The binder covered a surface near the start of the target sequence, where short strands and their adjoining loops present phenylalanines and aliphatic side chains, bordered by acidic residues and a stretch rich in serine and glycine. The target was the WD repeat-containing protein on Y chromosome from Araneus ventricosus, possibly a single domain of it, and the binder was an 82-residue minibinder.

Target sequence: MDRNESSGFSSEGGITCFDFCEKLNCLVTGCIDNSVKVWNPAENASCNEILTGHFNSVTHVLVDEKRLNVISADRDKTIRVWSLLRPQCLQTIKFKEGDFAGKNIFASLYLDKEYGKYHLS

Starting design: PREIRIKQIPIKNKNGKKIWLTIILVILRPPESKLRPHRSKKKLSEEELLEIIRKLGYKAKLVEKVVDPETGRVKWAFEILD

Predicted complex (target, then binder):
């Protein structure tokens, strides 16, 4: 009766960030072990996919509901775009030092919904 | 830094009824963290979120609250107090 109103799982795996995709009913996590993981958010919290390719700890994840993509960023300022439908890396964007004109890139990752572009702030 | 990040997301259940998904991420001294999804019929208030945090064993204070007017999603950041 109230089973789905309070569910939880714990992870010792160093989750640093997350987002949720309503259309696919999936939870996306970024991890200190360089992975992006996709989970079933049900009470047994099973991991459906592990998206590998980052070479450093993932610091930000963002779900793009329009395209059903995940955008993830790591500590090395590498951004990857992943498809949630055919789980694979679609694009890798690497920023050089100086591309942010002295900005600290630990800022939040944004999705520009009106233009379909990604922002790092 | 030890913190708690929370997102509240309006969703529809399988019956088409509007409910709220509240996802709580507790980030402890690296790499330890705990993530807890929670579903409810109503959006949880700051006081209700602090009570959940207390029941998880933490004292915390609000640092930031951001509401996305287009999606209705709410982001919270709390600092864990010693």
């Amino acid at each position: 009766m109230d089973r789905n109103e309070s569910s939880g799982f714990s992870s010792e795996g160093g989750i640093t960030c997350f987002d949720f995709c309503e259309k696919l009913n999936c939870l996306v996590t970024g991890c200190i072990d360089n992975s992006v993981k996709v989970w079933n958010p049900a009470e047994n919290a099973s991991c459906n996919e592990i998206l590998t390719g980052h070479f450093n700890s993932v610091t930000h994840v963002l779900v793009d509901e329009k395209r059903l993509n995940v955008i993830s960023a790591d500590r090395d300022k590498t951004i990857r775009v992943w498809s949630l439908l055919r789980p694979q890396c679609l694009q890798t964007i690497k920023f050089k030092e100086g591309d942010f004109a002295g900005k600290n890139i630990f800022a939040s990752l944004y999705l520009d919904k009106e233009y379909g572009k990604y922002h790092l702030s | 830094p030890r913190e708690i990040r929370i997102k509240q997301i309006p969703i529809k259940n399988k019956n088409g009824k509007k409910i709220w998904l509240t996802i709580i991420l507790v980030i402890l001294r690296p790499p330890e963290s705990k993530l807890r999804p929670h579903r409810s019929k109503k959006k949880l208030s700051e006081e209700e979120l602090l009570e959940i945090i207390r029941k998880l064993g933490y004292k915390a204070k609000l640092v930031e609250k951001v509401v996305d007017p287009e999606t209705g999603r709410v982001k919270w950041a709390f600092e864990i107090l010693d």

All structures and outcomes here were computed, and none has been confirmed by experiment.

At the start, the binder's first two strands lay across target F18 and F20, its third reached target F9, and its fifth placed an arginine against target D19 and E65. Each round mutated the working design, meaning the best binder up to that point. Target residues are labelled as such, and all others belong to the binder.

## Round 1: L25M

L25M greatly reduced predicted binding. The leucine, on strand 2, had rested against target I15, T16 and F18, and with methionine the binder could not be placed reliably. Both side chains are hydrophobic, which suggests that this site also needs leucine's compact, branched shape.

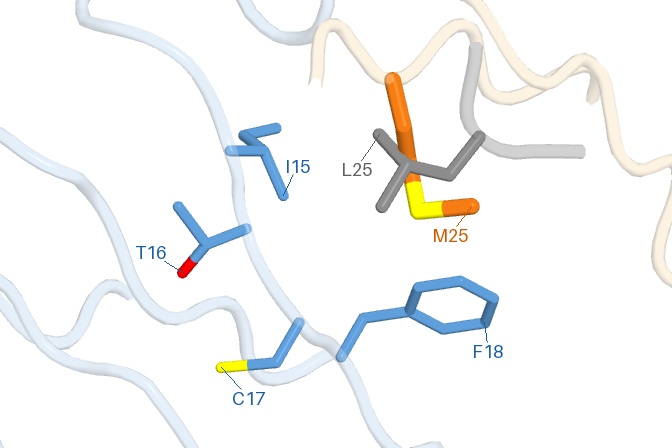
L25M beside target I15, T16, C17 and F18, with the old side chain in gray, the new one in orange and target residues in blue. These views use one predicted model apiece and draw its polar contacts as dashes; some don't hold up in repeat predictions, and the text doesn't count them.

## Round 2: K7M+E32R+R39M

Predicted binding fell sharply with K7M+E32R+R39M. The methionines removed K7's salt bridge to target D19 and the arginine that had hydrogen-bonded to target N25, while E32 had had no regular partner. No dependable binding arrangement emerged, and the loss could not be assigned to one mutation.

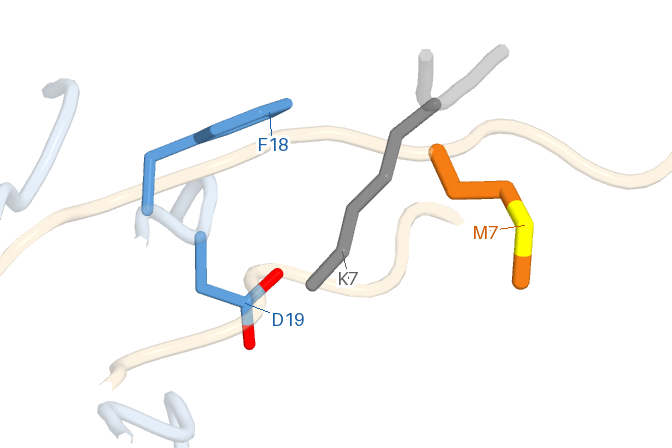
K7M near target F18 and D19, with the variant overlaid on the earlier design's pose.

## Round 3: L25E

L25E caused a large reduction in predicted binding, and the binder's placement became uncertain. Glutamate would put a charge where leucine had covered target I15 and F18. Stripping water from a carboxylate is costly, probably adding to the poor fit inferred for methionine.

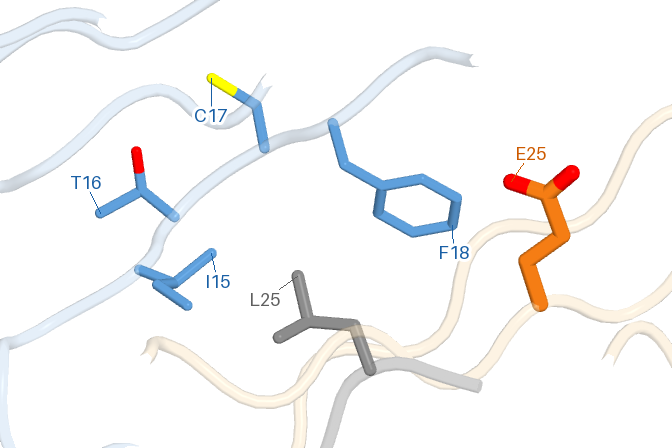
L25E superimposed on the earlier pose, beside target I15, T16, C17 and F18.

## Round 4: I6F+I9T+R73K

With I6F+I9T+R73K, predicted binding was greatly reduced. I6 had only grazed target F18, I9 had lain against target F20, and R73 had bonded to target D19, E65 and the F20 backbone. Threonine offers less nonpolar surface and lysine fewer hydrogen bond donors, but without a trustworthy model of the complex both explanations remained tentative.

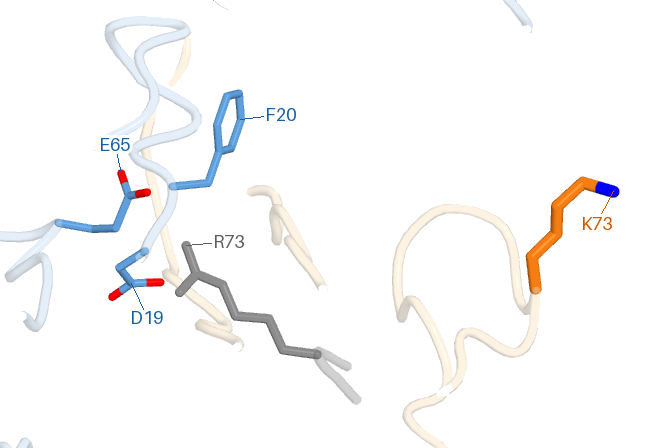
R73K laid onto the earlier pose, near target D19, F20 and E65.

## Round 5: K7E+R36I+T71I

K7E+R36I+T71I improved predicted binding and became the working design. On strand 3, I36 leaned on target S7 where arginine had met target G8, while loop position 71 still had no steady partner. On strand 1, E7 kept touching target F18 but lost lysine's hydrogen bond to that backbone and traded the salt bridge to target D19 for a like-charge pairing. These contacts did not readily explain the gain, and no single mutation could be credited.

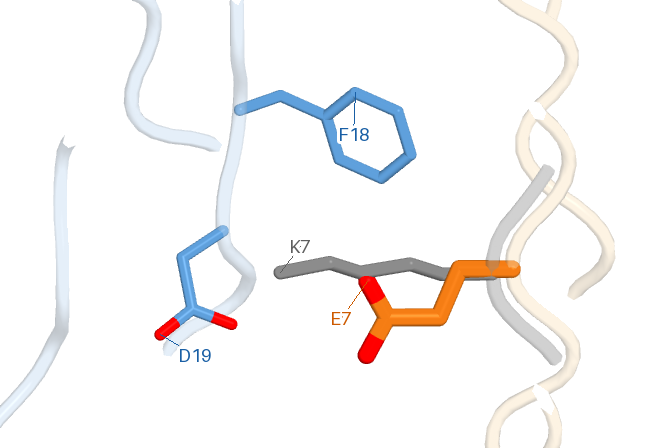
K7E next to target F18 and D19.

## Round 6: E7D

Shortening the side chain through E7D reduced predicted binding. Aspartate still touched target F18 and sat near target D19, but the binder shifted, parting I23 from target F20 and ending the packing of S33 against target I15. Glutamate's extra methylene may let it reach the ring without displacing the binder.

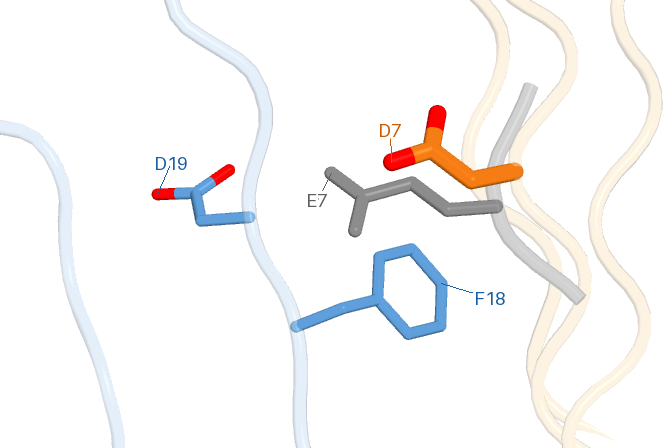
E7D alongside target F18 and D19.

## Round 7: E7D+I36V+R73L

E7D+I36V+R73L greatly reduced predicted binding. V36 lost touch with target S7, and L73 gave up arginine's bonds, by then to target D19, E22 and the F20 backbone. The binder moved, and although K75 picked up target D19, both L21 and I23 left target F20. The drop exceeded that of E7D alone, implicating at least one of the other mutations.

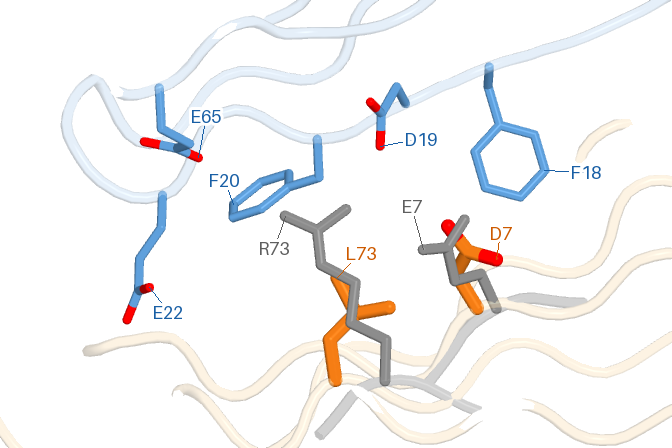
R73L and E7D with target F18, D19, F20, E22 and E65.

## Round 8: E7Q+I36R+A77V

Predicted binding was reduced by E7Q+I36R+A77V. Q7 stayed against target F18 and removed the like charge beside target D19, R36 lost isoleucine's contact with target S7, and position 77 had no steady contact in either form. Any benefit from relieving the repulsion was apparently outweighed.

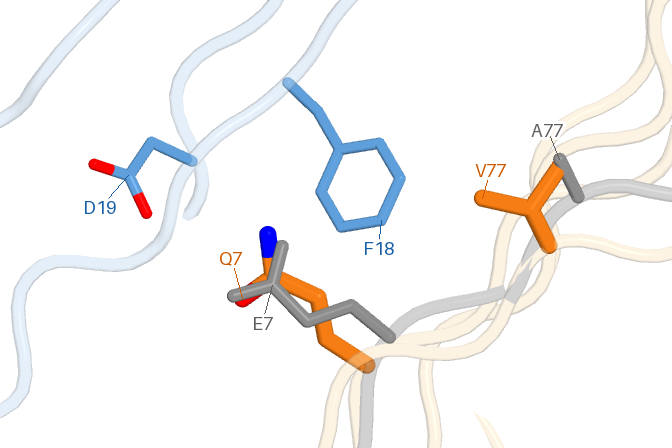
E7Q and A77V, shown with target F18 and D19.

## Round 9: I9V

I9V, which removes one carbon from a strand 1 side chain, reduced predicted binding. Valine still met target F20 but no longer reached target E22. As the binder shifted, K12 gained a backbone hydrogen bond to target N25, while L21 and I23 came off target F20. Isoleucine's bulk seemed to help seat the neighbouring strand.

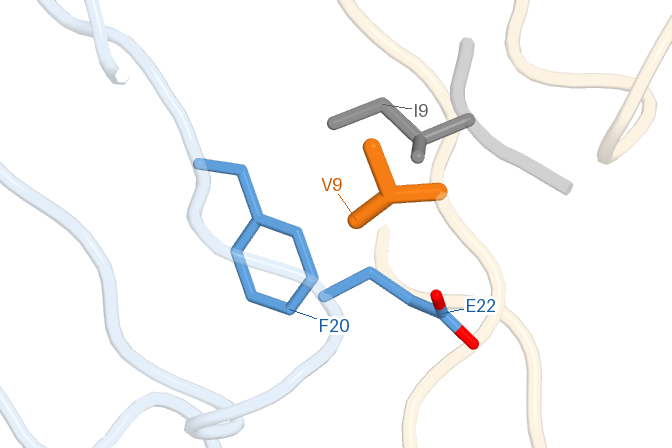
I9V beside target F20 and E22.

## Round 10: E7Y

E7Y brought a steep reduction in predicted binding. Tyrosine kept contact with target F18 and carried no charge to repel target D19, yet the binder moved. I11 reached target P41, while I9 lost target E22 and both L21 and I23 lost target F20. The ring was perhaps too bulky for the earlier arrangement.

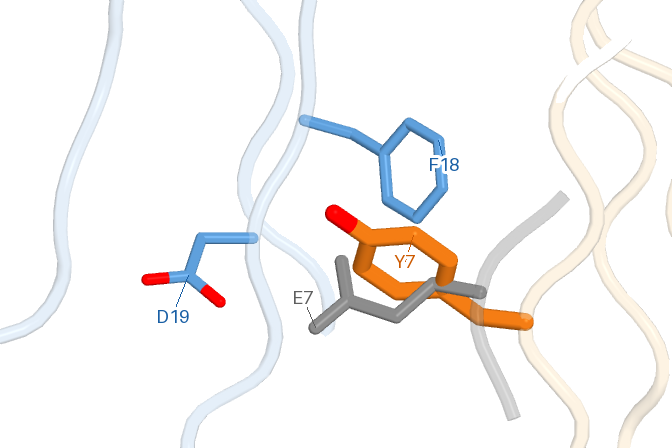
E7Y near target F18 and D19.

## Round 11: L25M+P30G+L35R

After L25M+P30G+L35R, predicted binding was greatly reduced, and no reliable complex was modelled. L35R put a charge where leucine had nestled among target F9, I15, F18 and L27, and P30G probably loosened a loop that skimmed target I32. L25M had been very damaging alone, so it may have sufficed here.

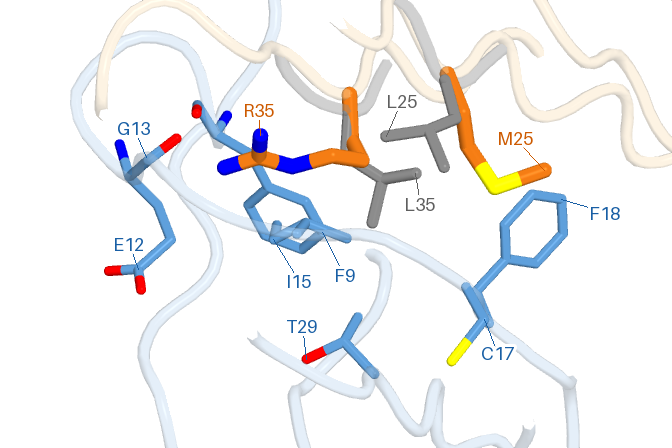
L35R and L25M overlaid on the earlier pose, among target residues including F9, I15, F18 and T29.

## Round 12: L21F

L21F reduced predicted binding. The strand 2 leucine had sat against target F20, whereas phenylalanine met target P41 in a shifted complex. Packing was also lost between I23 and target F20, S33 and target I15, and L35 and target L27, suggesting that the larger ring did not fit leucine's place.

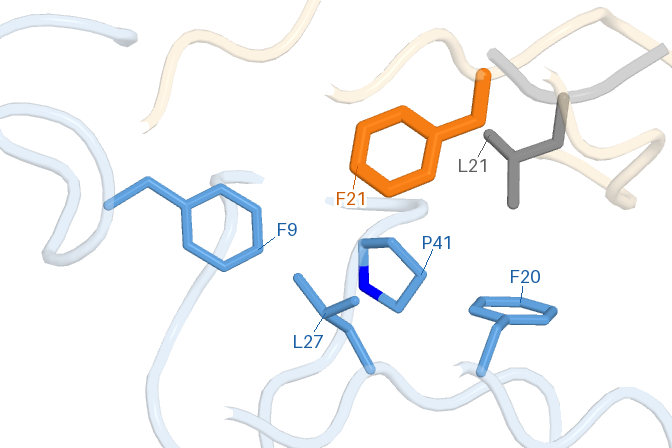
L21F with target F9, F20, L27 and P41.

## Round 13: P37L

Predicted binding improved with P37L, which was carried into the working design. Proline, on strand 3, had by then only brushed target P41. Leucine settled against target F9 and P41 and formed a backbone-to-backbone hydrogen bond with target S7. Unlike proline, it has a free backbone NH and suits an extended strand, so better pairing and packing probably outweighed L35's lost contacts with target F18 and L27.

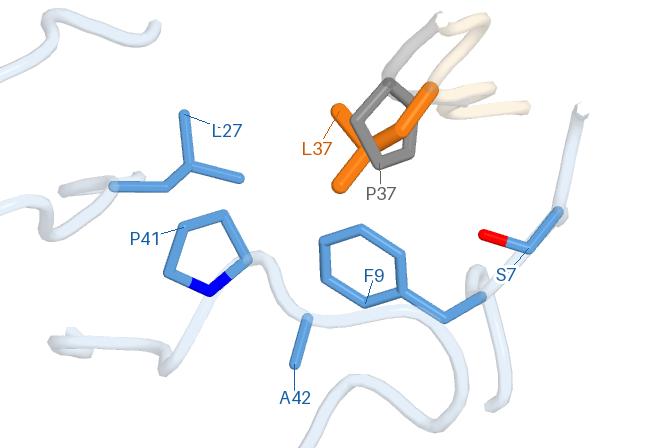
P37L amid target S7, F9, L27, P41 and A42.

## Round 14: E7R+L35M+I71K

E7R+L35M+I71K left predicted binding essentially unchanged and was not kept. R7 formed a salt bridge to target D19, M35 added contacts with target F18, L27 and T29, and K71 lost a faint touch on target E22. Meanwhile R73 let go of target D19 and the F20 backbone, and L25 of target C17. Gains and losses may have cancelled, with two arginines competing for one aspartate.

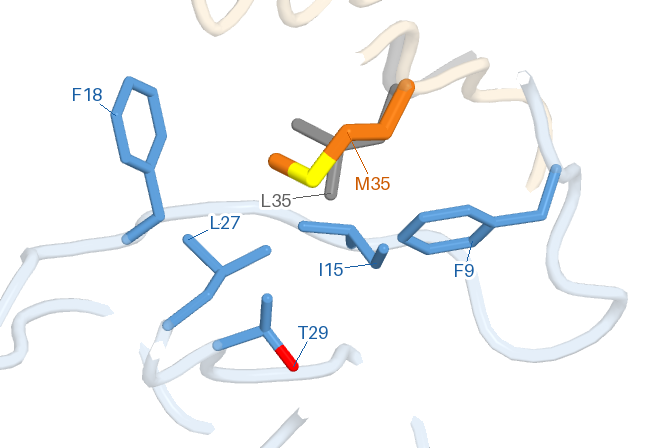
L35M among target F9, I15, F18, L27 and T29.

## Round 15: R73L

On its own, R73L reduced predicted binding. The strand 5 arginine had made salt bridges to target D19 and E22 and a hydrogen bond to the backbone of target F20, while leucine made no lasting contact. This acidic edge appeared to favor a long, positively charged side chain.

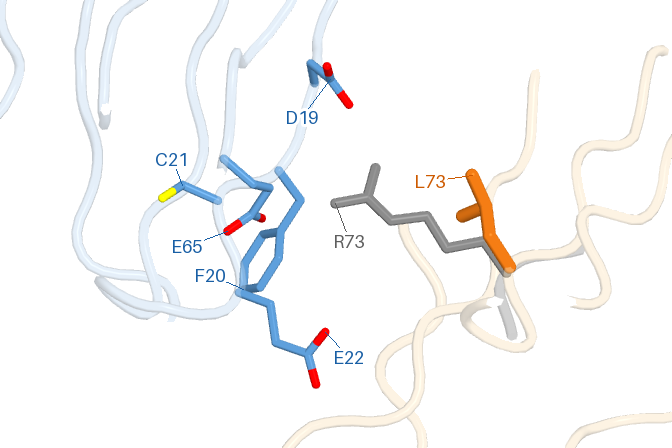
R73L near target D19, F20, C21, E22 and E65.

## Round 16: R5K+I36M+L37R

The combination R5K+I36M+L37R reduced predicted binding. R37 exchanged leucine's packing and its backbone pairing with target S7 for hydrogen bonds to the backbone of target N40 and E43. M36 met target F9, K5 lost a glancing contact with target F18, and the shifted binder drew I23 off target F20. The new polar bonds seemed a poor substitute, though no mutation was tested separately.

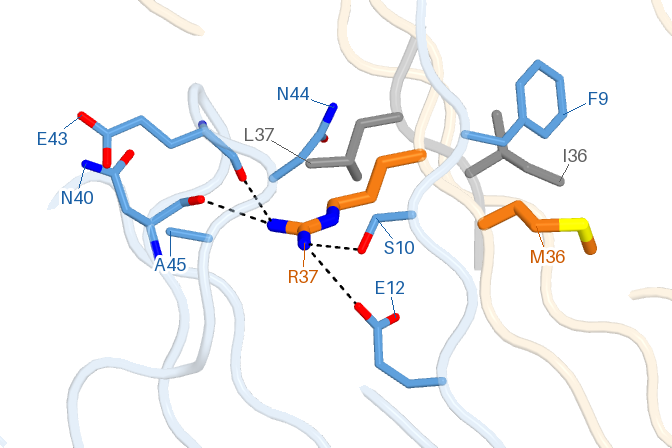
L37R and I36M with target residues including F9, N40, E43 and N44.

## Round 17: R5L+I11M+I23L

With R5L+I11M+I23L, predicted binding was reduced. Position 5 still grazed target F18, and position 11 still lay on target F20. L23 held target F18 and L27 but lost target F20, while L35 regained target L27 and L25 left target C17. Altered branching at position 23 was a plausible cause, but it was not isolated.

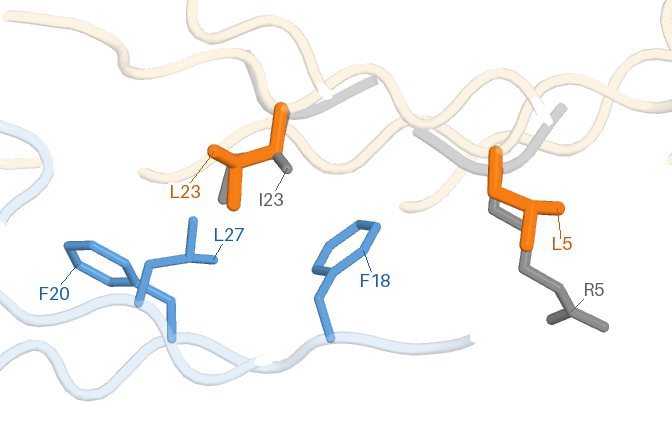
I23L and R5L beside target F18, F20 and L27.

## Round 18: R5Y+S33D+L35R

R5Y+S33D+L35R sharply reduced predicted binding and left the binder's position unresolved. R5 had been marginal, but S33 had hydrogen-bonded to the backbone of target G14 and I15, and L35 had covered target F9 and I15. New charges probably suited these close-fitting sites poorly, although L35R was only ever tried with other mutations.

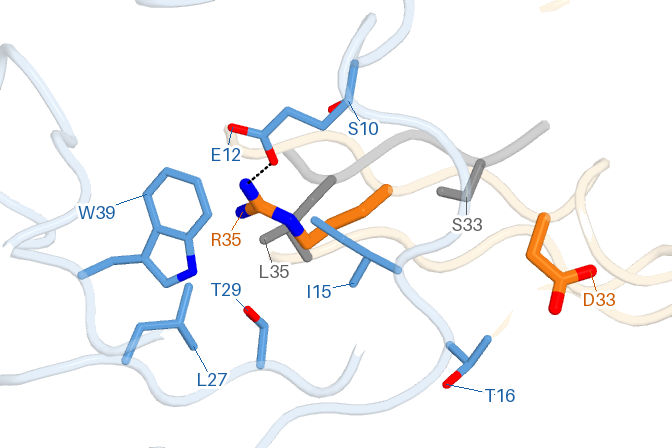
L35R and S33D superimposed on the earlier pose, near target residues including I15, T16, L27 and T29.

## Round 19: K34R

Predicted binding was about unchanged by K34R, and the working design kept its lysine. Either residue made only slight contact with target S10 from strand 3, consistent with a conservative swap at the rim of the interface.

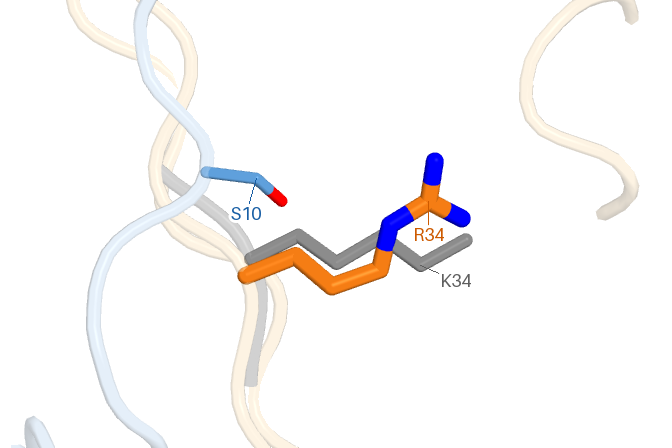
K34R next to target S10.

## The final design and the target's preferences

The best design came from round 13 and carried K7E+R36I+P37L+T71I. Its predicted binding was greatly improved over the start, and its interface was modelled with confidence.

Final design: PREIRIEQIPIKNKNGKKIWLTIILVILRPPESKLILHRSKKKLSEEELLEIIRKLGYKAKLVEKVVDPEIGRVKWAFEILD

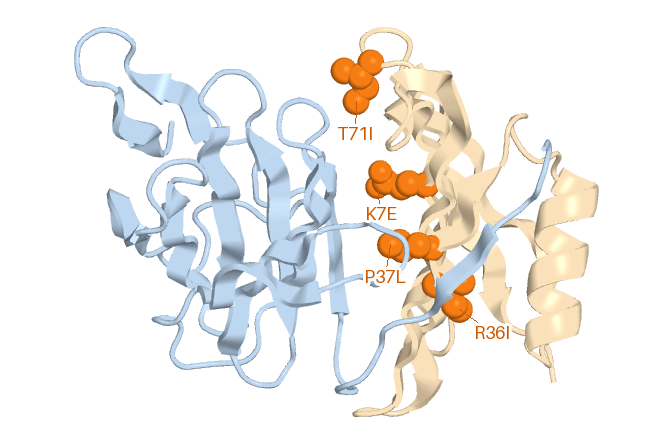
The final complex, with the target in pale blue, the binder in pale orange and the side chains that differ from the start as orange spheres.

The predictions favored branched aliphatic side chains over the target's nonpolar patch: I9, I11, L21 and I23 around target F20, and L25 against target I15, C17 and F18. Every variant seen to lose the contact between I23 and target F20 had reduced predicted binding. Along strand 3, the favored arrangement had a small polar S33 bonding to the backbone of target G14 and I15, with hydrophobic residues at 35 and 37 pairing backbones with target F9 and S7. At the acidic edge, the predictions preferred arginine at 73, facing target D19 and E22. Position 7 lay against target F18 and did not need a salt bridge, with glutamate favored over aspartate or tyrosine.

The predictions argued against methionine or glutamate at 25, a smaller residue at 9, an aromatic ring at 21, proline at 37 and leucine at 73. Less directly, since the evidence came from combined mutations, they also argued against arginine at 35 or 37 and aspartate at 33.